# Side chains at the interface of an MqsR minibinder

The target is the mRNA interferase toxin MqsR from Escherichia coli.

Target sequence: MEKRTPHTRLSQVKKLVNAGQVRTTRSALLNADELGLDFDGMCNVIIGLSESDFYKSMTTYSDHTIWQDVYRPRLVTGQVYLKITVIHDVLIVSFKEK

Starting binder: DDDEDENEPKFNEDGTVTLRRLLRIAKRVLRQHGIIPDESDPHIEILASKVNGNWVLQAFDLDDQAHDGKLHVIIDSKGNVIAVRQ

Folding the sequences together gives this model.
């Protein structure tokens, strides 16, 4: 399923990331490294998001109750496809060059 | 694949552990503790975060979040496993 509104408000996402309540997948961490960003750099990208960076929200294929918010921020290196979900913290599911 | 490559660097120029080495260490420890299976499971992710300069790594099943908060491995900036906690 897809929708055009964030499942988790960006202000709440930033609040969690600023509080250190954030984890990343292995693949997102490695992909960000290829773009010259470390873990803190990935967090800073999230902190710098604007609502206009929001692209869509979508459910996982296996569980339609789990929503993932997709942002497409434009960095100096190019546009990034950033997918997050919020469980009790922010999970960076994908972080890759568009 | 995550098989060790003899030519793969283990440390960055600043002396910190490389990300590939870090993730290989975490996978090994989690597998040794039975947290992840010996065979690859496409539903199992390794999650990472950085807390006070240390890496915190754990297995996570995207399809079964009841396992979230299970055993995690704490690895310092040099790649030393300093704790394995629940």
């Amino acid at each position: 399923m897809e929708k055009r509104t964030p499942h988790t408000r960006l202000s709440q996402v930033k609040k969690l990331v600023n509080a250190g309540q954030v984890r990343t997948t292995r693949s997102a961490l490695l992909n960000a490294d290829e773009l010259g960003l470390d873990f803190d750099g990935m967090c800073n990208v999230i902190i710098g998001l604007s609502e206009s960076d929001f692209y869509k929200s979508m459910t996982t294929y296996s569980d339609h109750t789990i929503w993932q918010d997709v942002y497409r921020p434009r960095l100096v290196t190019g546009q990034v496809y950033l997918k997050i979900t919020v469980i009790h913290d922010v999970l960076i599911v994908s972080f890759k060059e568009k | 694949d995550d098989d060790e490559d003899e030519n793969e660097p283990k440390f960055n120029e600043d002396g910190t552990v490389t990300l590939r080495r870090l993730l290989r260490i975490a996978k090994r420890v989690l597998r040794q503790h039975g947290i992840i299976p010996d065979e690859s499971d496409p539903h199992i992710e390794i999650l990472a975060s950085k807390v006070n300069g240390n890496w915190v790594l754990q297995a996570f099943d995207l399809d079964d979040q009841a396992h979230d908060g299970k055993l995690h491995v704490i690895i310092d900036s040099k790649g030393n496993v300093i704790a394995v906690r629940q």

Every structure and outcome here reflects a computed prediction of the interface, and none is a laboratory measurement.

## The first strand and the loop after the second

Q: The binder's Ile46 and Ala48 pair their backbones with target Arg26 and Thr24, while its Asp63 hydrogen-bonds to target Ser62. What does I46Y/A48H/D63N do?

A: The mutant is computed to be strongly unfavorable. Backbone pairing survives and His48 presses against target Arg26 and Leu29, but binder Trp55 leaves Leu29 and binder Asp68 loses its salt bridge to target Arg23. Crowding at position 48 is plausible, though no replacement is tested alone.

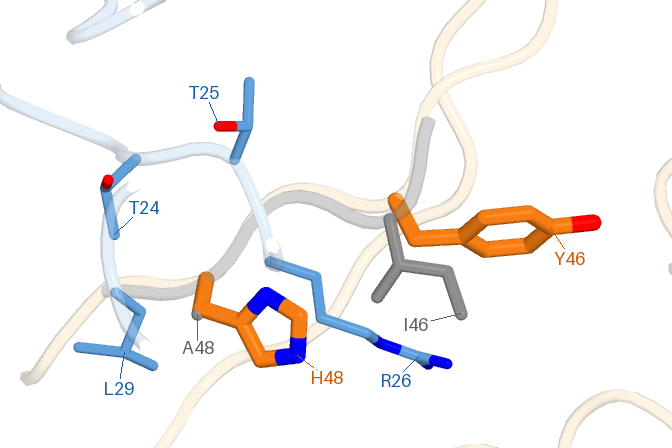
A48H and I46Y, with old side chains in gray, new ones in orange, and target Thr24, Thr25, Arg26 and Leu29 in blue. The close-ups each come from a single predicted structure, whose polar contacts are dashed; the text follows the consensus of the predictions, so the two can differ.

Q: Gln65, in a binder loop, only grazes target Ile66 and Ile87. How does Q65L fare?

A: It is computed to be neutral, so the start remains the working design. Leucine settles against target Ile66, Thr85 and Ile87, but binder Phe60 loses Ile87, perhaps trading one hydrophobic contact for another.

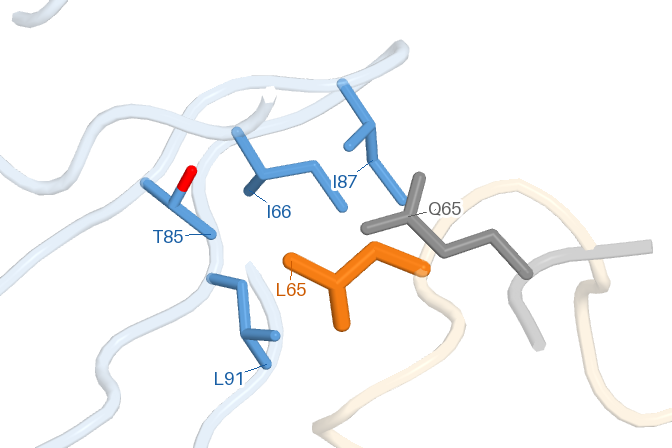
Q65L beside target Ile66, Thr85, Ile87 and Leu91.

Q: In the binder, Glu6 has no lasting target contact, Lys50 lies against target Phe39, and Asp68 pairs with target Arg23. What follows from E6P/K50L/D68P?

A: This combination is computed to be unfavorable. Leu50 still meets Phe39, but Pro68 cannot form the salt bridge, and binder Asp63 loses its hydrogen bond. The missing charge or a stiffer loop could be responsible.

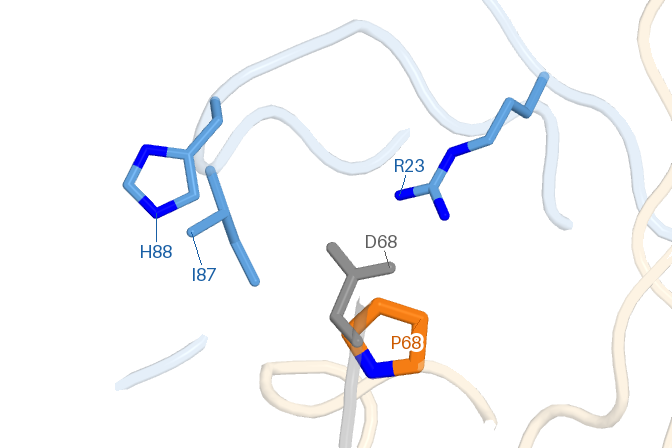
D68P near target Arg23, Ile87 and His88.

## Around target Leu29 and Phe39

Q: Trp55, on the binder's second strand, covers target Leu29 and Phe39. What happens with W55M?

A: The result is computed to be slightly unfavorable. Methionine hardly reaches either residue, suggesting that the broad indole ring fills this hydrophobic patch better. The polar links from binder Gln58 and Asp68 to target Arg23 also disappear.

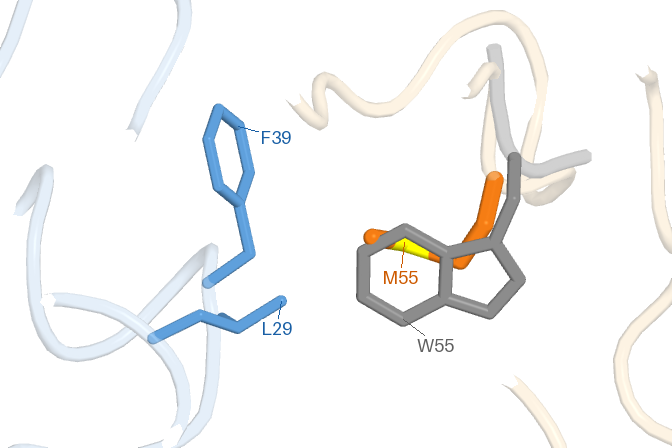
W55M with target Leu29 and Phe39.

Q: Binder Leu47 rests on target Arg23, Thr25 and Leu91, while binder Lys50 and Trp55 share target Phe39. How does L47Y/K50F/W55K compare?

A: It is computed to be strongly unfavorable, and the binder can no longer be placed reliably. A charge in place of tryptophan may suit the hydrophobic patch poorly, but there are no trustworthy contacts to confirm that.

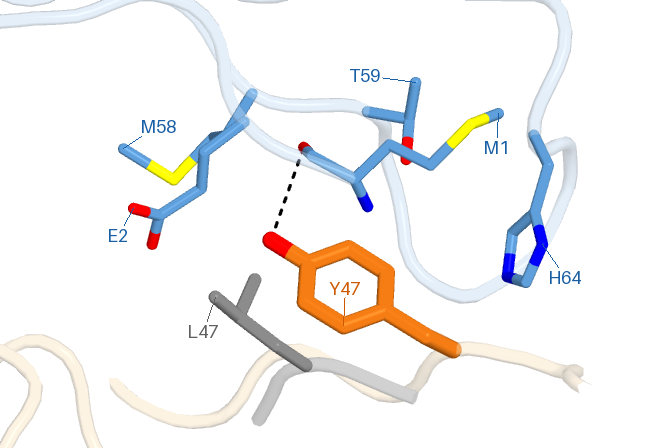
L47Y, with the old binder overlaid on the new pose, near target Met1, Glu2, Met58, Thr59 and His64.

Q: Leu23 on the binder's helix touches target Arg26 and Leu30. In its loops, Glu39 has no steady partner and Gln65 skims target Ile66 and Ile87. What about L23F/E39D/Q65L?

A: Computed to be slightly favorable, this mutant becomes the working design. Phe23 lies against target Arg26 and Leu29, Leu65 meets both isoleucines, and Asp39 stays unpaired. Since Q65L alone is neutral, the aromatic ring may be helping, but its share is not isolated.

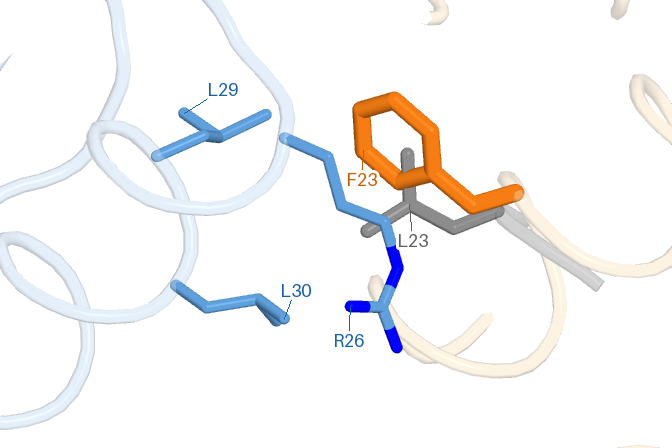
L23F among target Arg26, Leu29 and Leu30.

Q: The binder's Ala48 pairs with target Thr24, its Trp55 covers target Leu29 and Phe39, and its Leu65 meets target Ile66 and Ile87. What does A48Q/W55L/L65V bring?

A: The set is computed to be strongly unfavorable, leaving the binding arrangement uncertain. Extra length at position 48 and smaller hydrophobic groups at the other two could all spoil the fit.

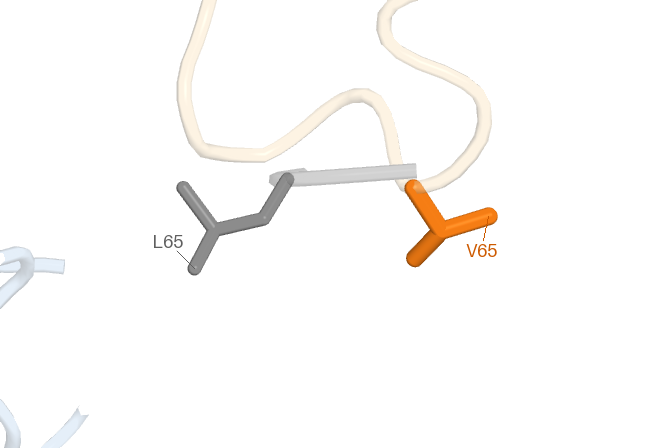
L65V, with the old binder superimposed on the new pose.

## The strands and loops facing target Arg23 and Arg26

Q: Phe60, on the binder's second strand, contacts target Ile87 and Leu91. What is the effect of F60L?

A: The computed outcome is essentially unchanged, and the replacement is not kept. Leucine only brushes Leu91, so the ring's contacts appear dispensable.

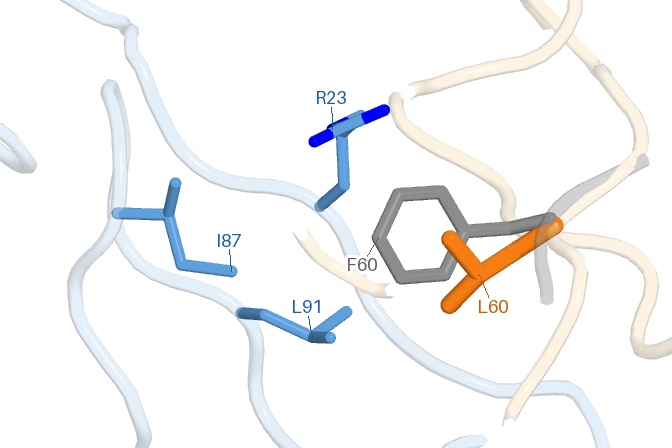
F60L near target Arg23, Ile87 and Leu91.

Q: Binder Pro37 makes no steady target contact, and binder Asp63 hydrogen-bonds to target Ser62. What if both loop residues change along with Phe60, in P37V/F60L/D63R?

A: This mutant is computed to be favorable and is carried forward. Arg63 rests against Ser62, while Val37 and Leu60 make only glancing contacts. Target Arg26 gains a salt bridge from binder Asp39 and packing from binder Ile46, although binder Lys27 brings a like charge close. Removing proline may let the loop present Asp39 better, but the credit cannot be divided.

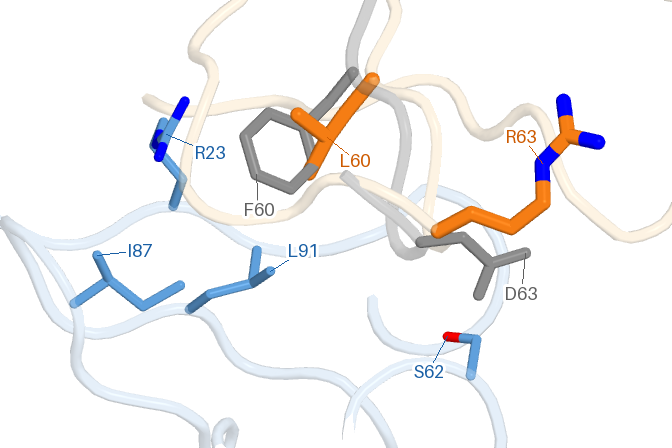
F60L and D63R with target Arg23, Ser62, Ile87 and Leu91.

Q: Glu45, on the binder's first strand, touches target Thr25 and forms a salt bridge with target Arg26. How does E45D do?

A: It is computed to be neutral, and glutamate stays. Aspartate gives up Thr25 but holds the salt bridge, suggesting that charge matters more than length here.

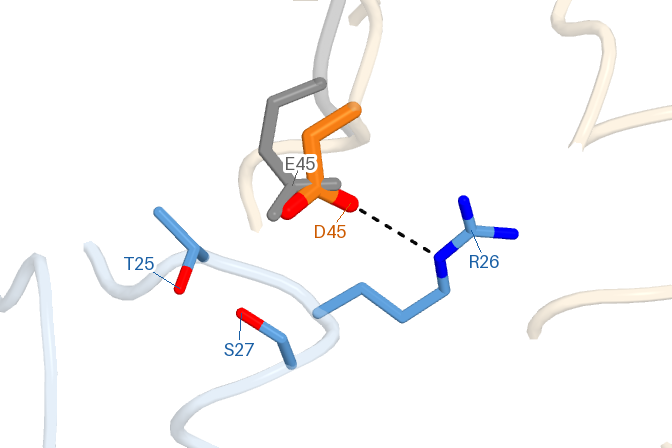
E45D beside target Thr25, Arg26 and Ser27.

Q: Further along that strand, Ser49 sits against target Arg23. What comes of S49A?

A: Little changes in the prediction, so serine remains. Alanine makes the same contact, which implies that the hydroxyl adds little.

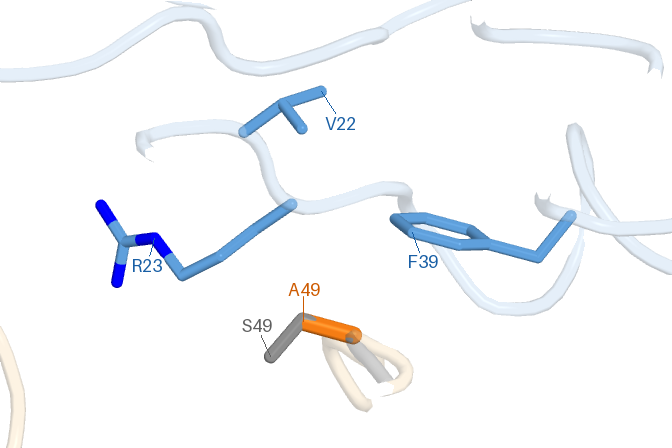
S49A with target Val22, Arg23 and Phe39.

Q: The binder's Glu45 pairs with target Arg26, its Gln58 hydrogen-bonds to target Arg23, and its Arg63 touches target Ser62. Where does E45Q/Q58Y/R63S land?

A: The trio is computed to be unfavorable. Tyr58 still bonds to Arg23, but Gln45 and Ser63 have no steady partners. Arg26 also loses its salt bridge to binder Asp39 and its backbone bond to binder Ile46, so a loosened network around it is a likely cause.

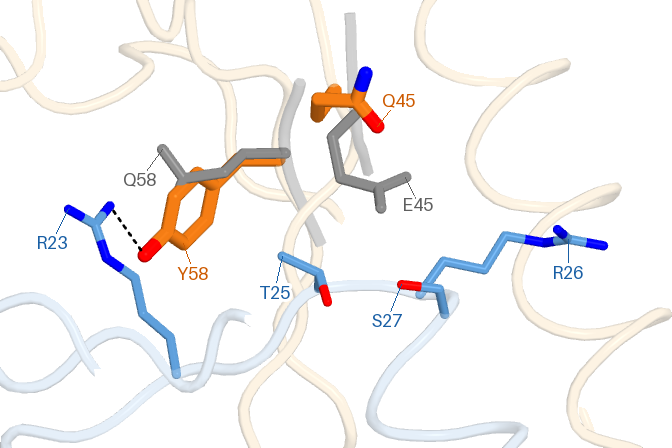
E45Q and Q58Y with target Arg23, Thr25, Arg26 and Ser27.

Q: The binder's Leu30 and His43 lack steady target contacts, while its Ala48 pairs with target Thr24. What does L30M/H43N/A48V change?

A: The mutant is computed to be neutral and is set aside. Met30 and Asn43 remain unengaged, while Val48 keeps the backbone bond and reaches target Leu29. There seems to be room for a compact branched side chain.

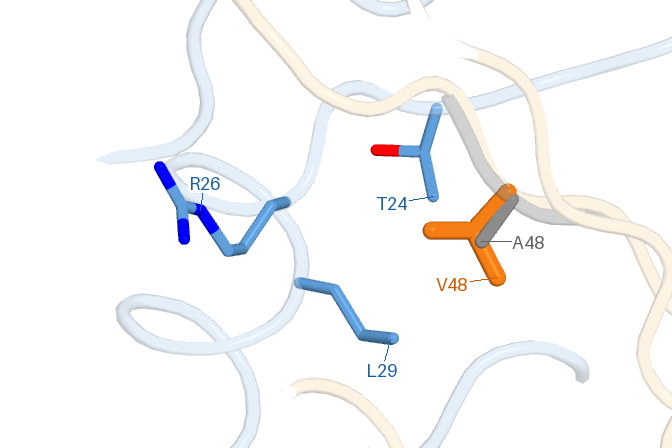
A48V near target Thr24, Arg26 and Leu29.

Q: Ile44, early in the binder's first strand, has no lasting contact with the target. What about I44S?

A: The replacement is computed to be favorable and joins the working design. Serine scarcely reaches target Arg26, so direct contact does not explain the gain. Binder Lys27 no longer sits near that arginine, binder Phe23 and Leu65 gain target Leu30 and Thr85 respectively, and binder Arg63 gains a backbone hydrogen bond with target Ser62. A small shift may ease repulsion and improve the fit.

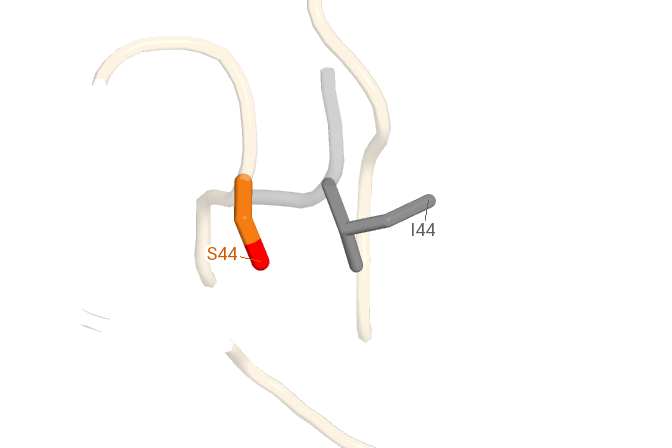
A close view of I44S in the binder.

Q: Binder Ile46 lies against target Arg26, while binder Gln58 and Asp68 hold target Arg23 by a hydrogen bond and a salt bridge. How does I46Q/Q58E/D68Y turn out?

A: It is computed to be slightly unfavorable. Gln46 preserves the old contacts, Glu58 takes over the salt bridge, and Tyr68 hydrogen-bonds to target Arg23 and Asp89. However, Arg26 loses its bridge to binder Asp39 and its backbone's bond to binder Glu45, which may outweigh those gains.

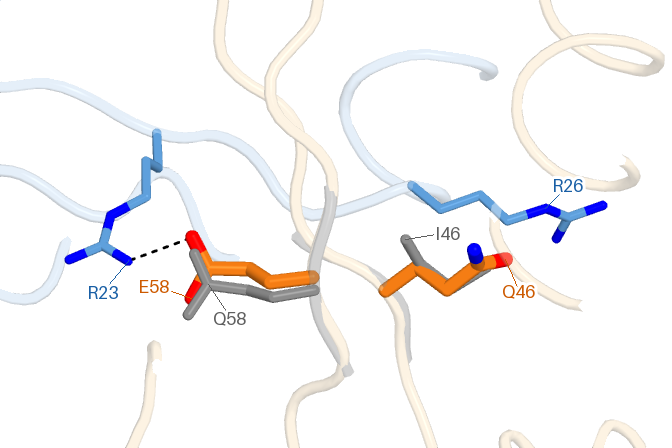
I46Q and Q58E with target Arg23 and Arg26.

## The sheet face and its neighboring loop

Q: Binder Leu60 lightly brushes target Leu91. What does L60I do?

A: The swap is computed to be neutral, and leucine stays. Isoleucine has no steady target contact, again suggesting that this position contributes little.

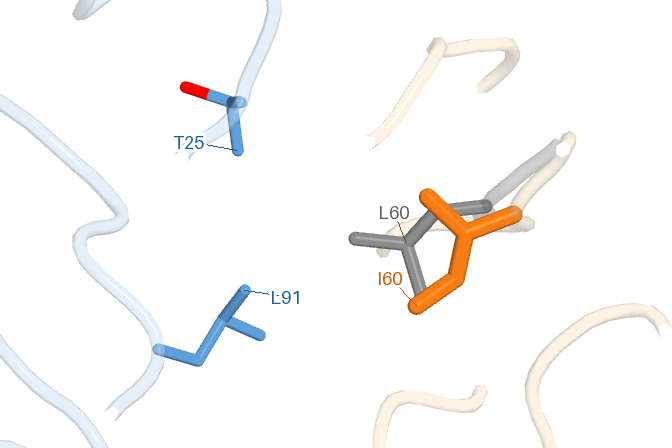
L60I near target Thr25 and Leu91.

Q: The binder's Ile46 and Ala48 pair with target Arg26 and Thr24, and its Asp68 bridges to target Arg23. What results from I46N/A48Y/D68Q?

A: This mutant is computed to be strongly unfavorable. Both backbone bonds persist, Tyr48 presses on target Arg26 and Leu29, and Gln68 bonds to target His88. The salt bridges from binder positions 39 and 68 are gone. Lost charge pairing and bulk at position 48 may both contribute.

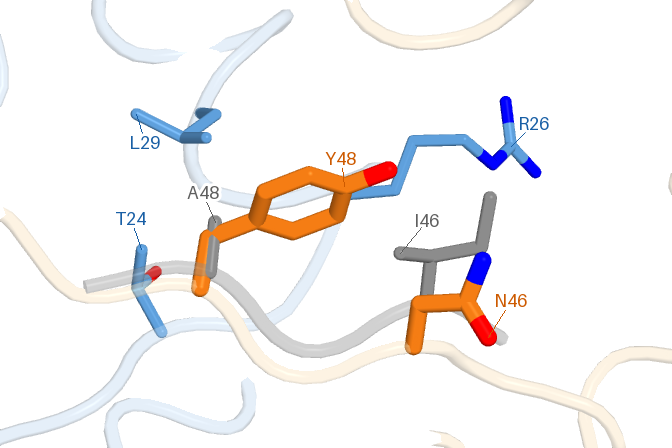
A48Y and I46N beside target Thr24, Arg26 and Leu29.

Q: Binder Leu47 spans target Arg23, Thr25 and Leu91. How does L47S compare?

A: It is computed to be about level with the working design, which keeps leucine. Serine hydrogen-bonds to Arg23 as binder Gln58 lets go, and binder Leu60 closes onto Leu91, possibly offsetting the lost packing.

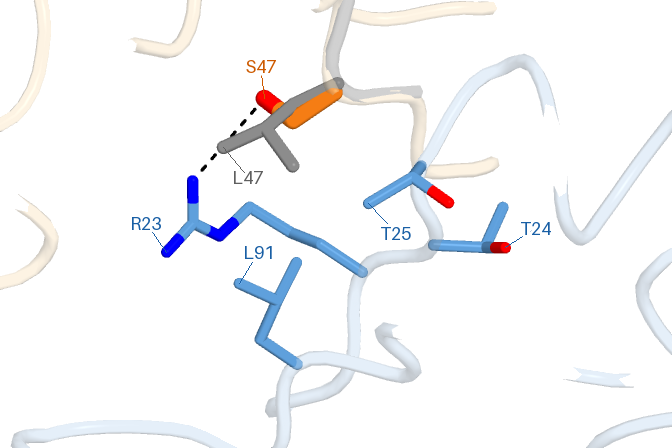
L47S with target Arg23, Thr24, Thr25 and Leu91.

Q: Asp64, in the binder's loop, has no regular target partner. What happens with D64L?

A: The change is computed to be neutral and is not adopted. Leucine finds no partner either, which probably explains the indifference.

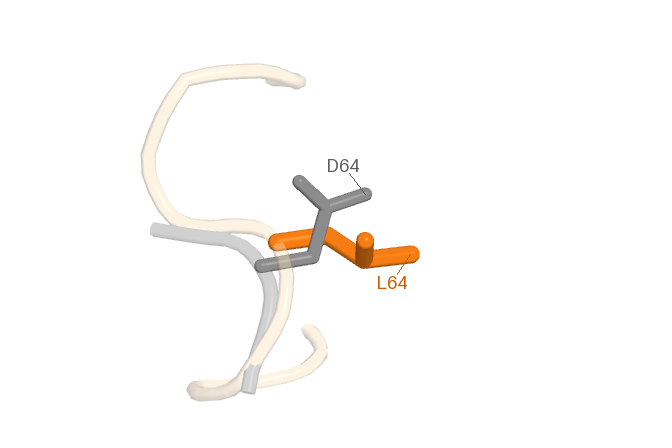
A close view of D64L in the binder.

## The whole interface

The best design carries L23F/P37V/E39D/I44S/F60L/D63R/Q65L. It is computed to be far more favorable than the start, with a confidently predicted interface.

Final binder: DDDEDENEPKFNEDGTVTLRRLFRIAKRVLRQHGIIVDDSDPHSEILASKVNGNWVLQALDLRDLAHDGKLHVIIDSKGNVIAVRQ

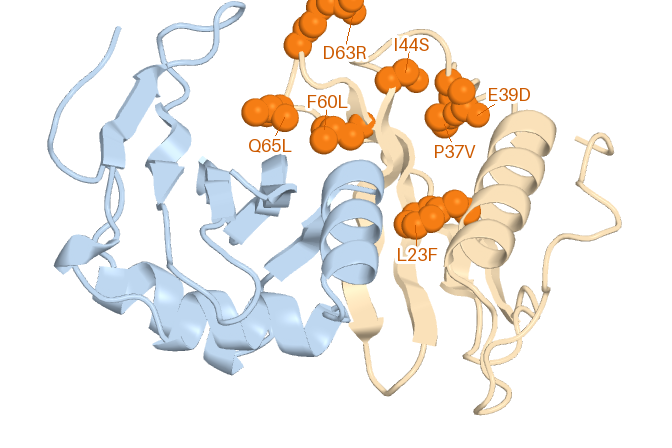
The final complex, with the target in pale blue, the binder in pale orange, and side chains that differ from the start as orange spheres.

The predictions favor a binder strand whose positions 46 and 48 pair with the backbone of target Arg26 and Thr24. Position 48 appears to need a small side chain such as alanine or valine. Histidine, glutamine and tyrosine there all occur in strongly unfavorable mutants, though always alongside other replacements.

They also favor hydrophobic cover for target Leu29, Leu30 and Phe39, supplied by binder Leu19, Phe23 and Trp55, with tryptophan slightly preferred to methionine. Around the target's arginines, acidic and polar partners fare best. The binder's Asp39 pairs with target Arg26, its Glu45 bonds to the backbone there and to target Ser27, and its Gln58 and Asp68 hold target Arg23.

Serine is preferred to isoleucine at binder position 44, while positions 47, 49, 60 and 64 accept the single replacements tried. What the predictions discourage is bulk at position 48, removing Trp55, and combinations that strip the negative charge from position 45 or 68.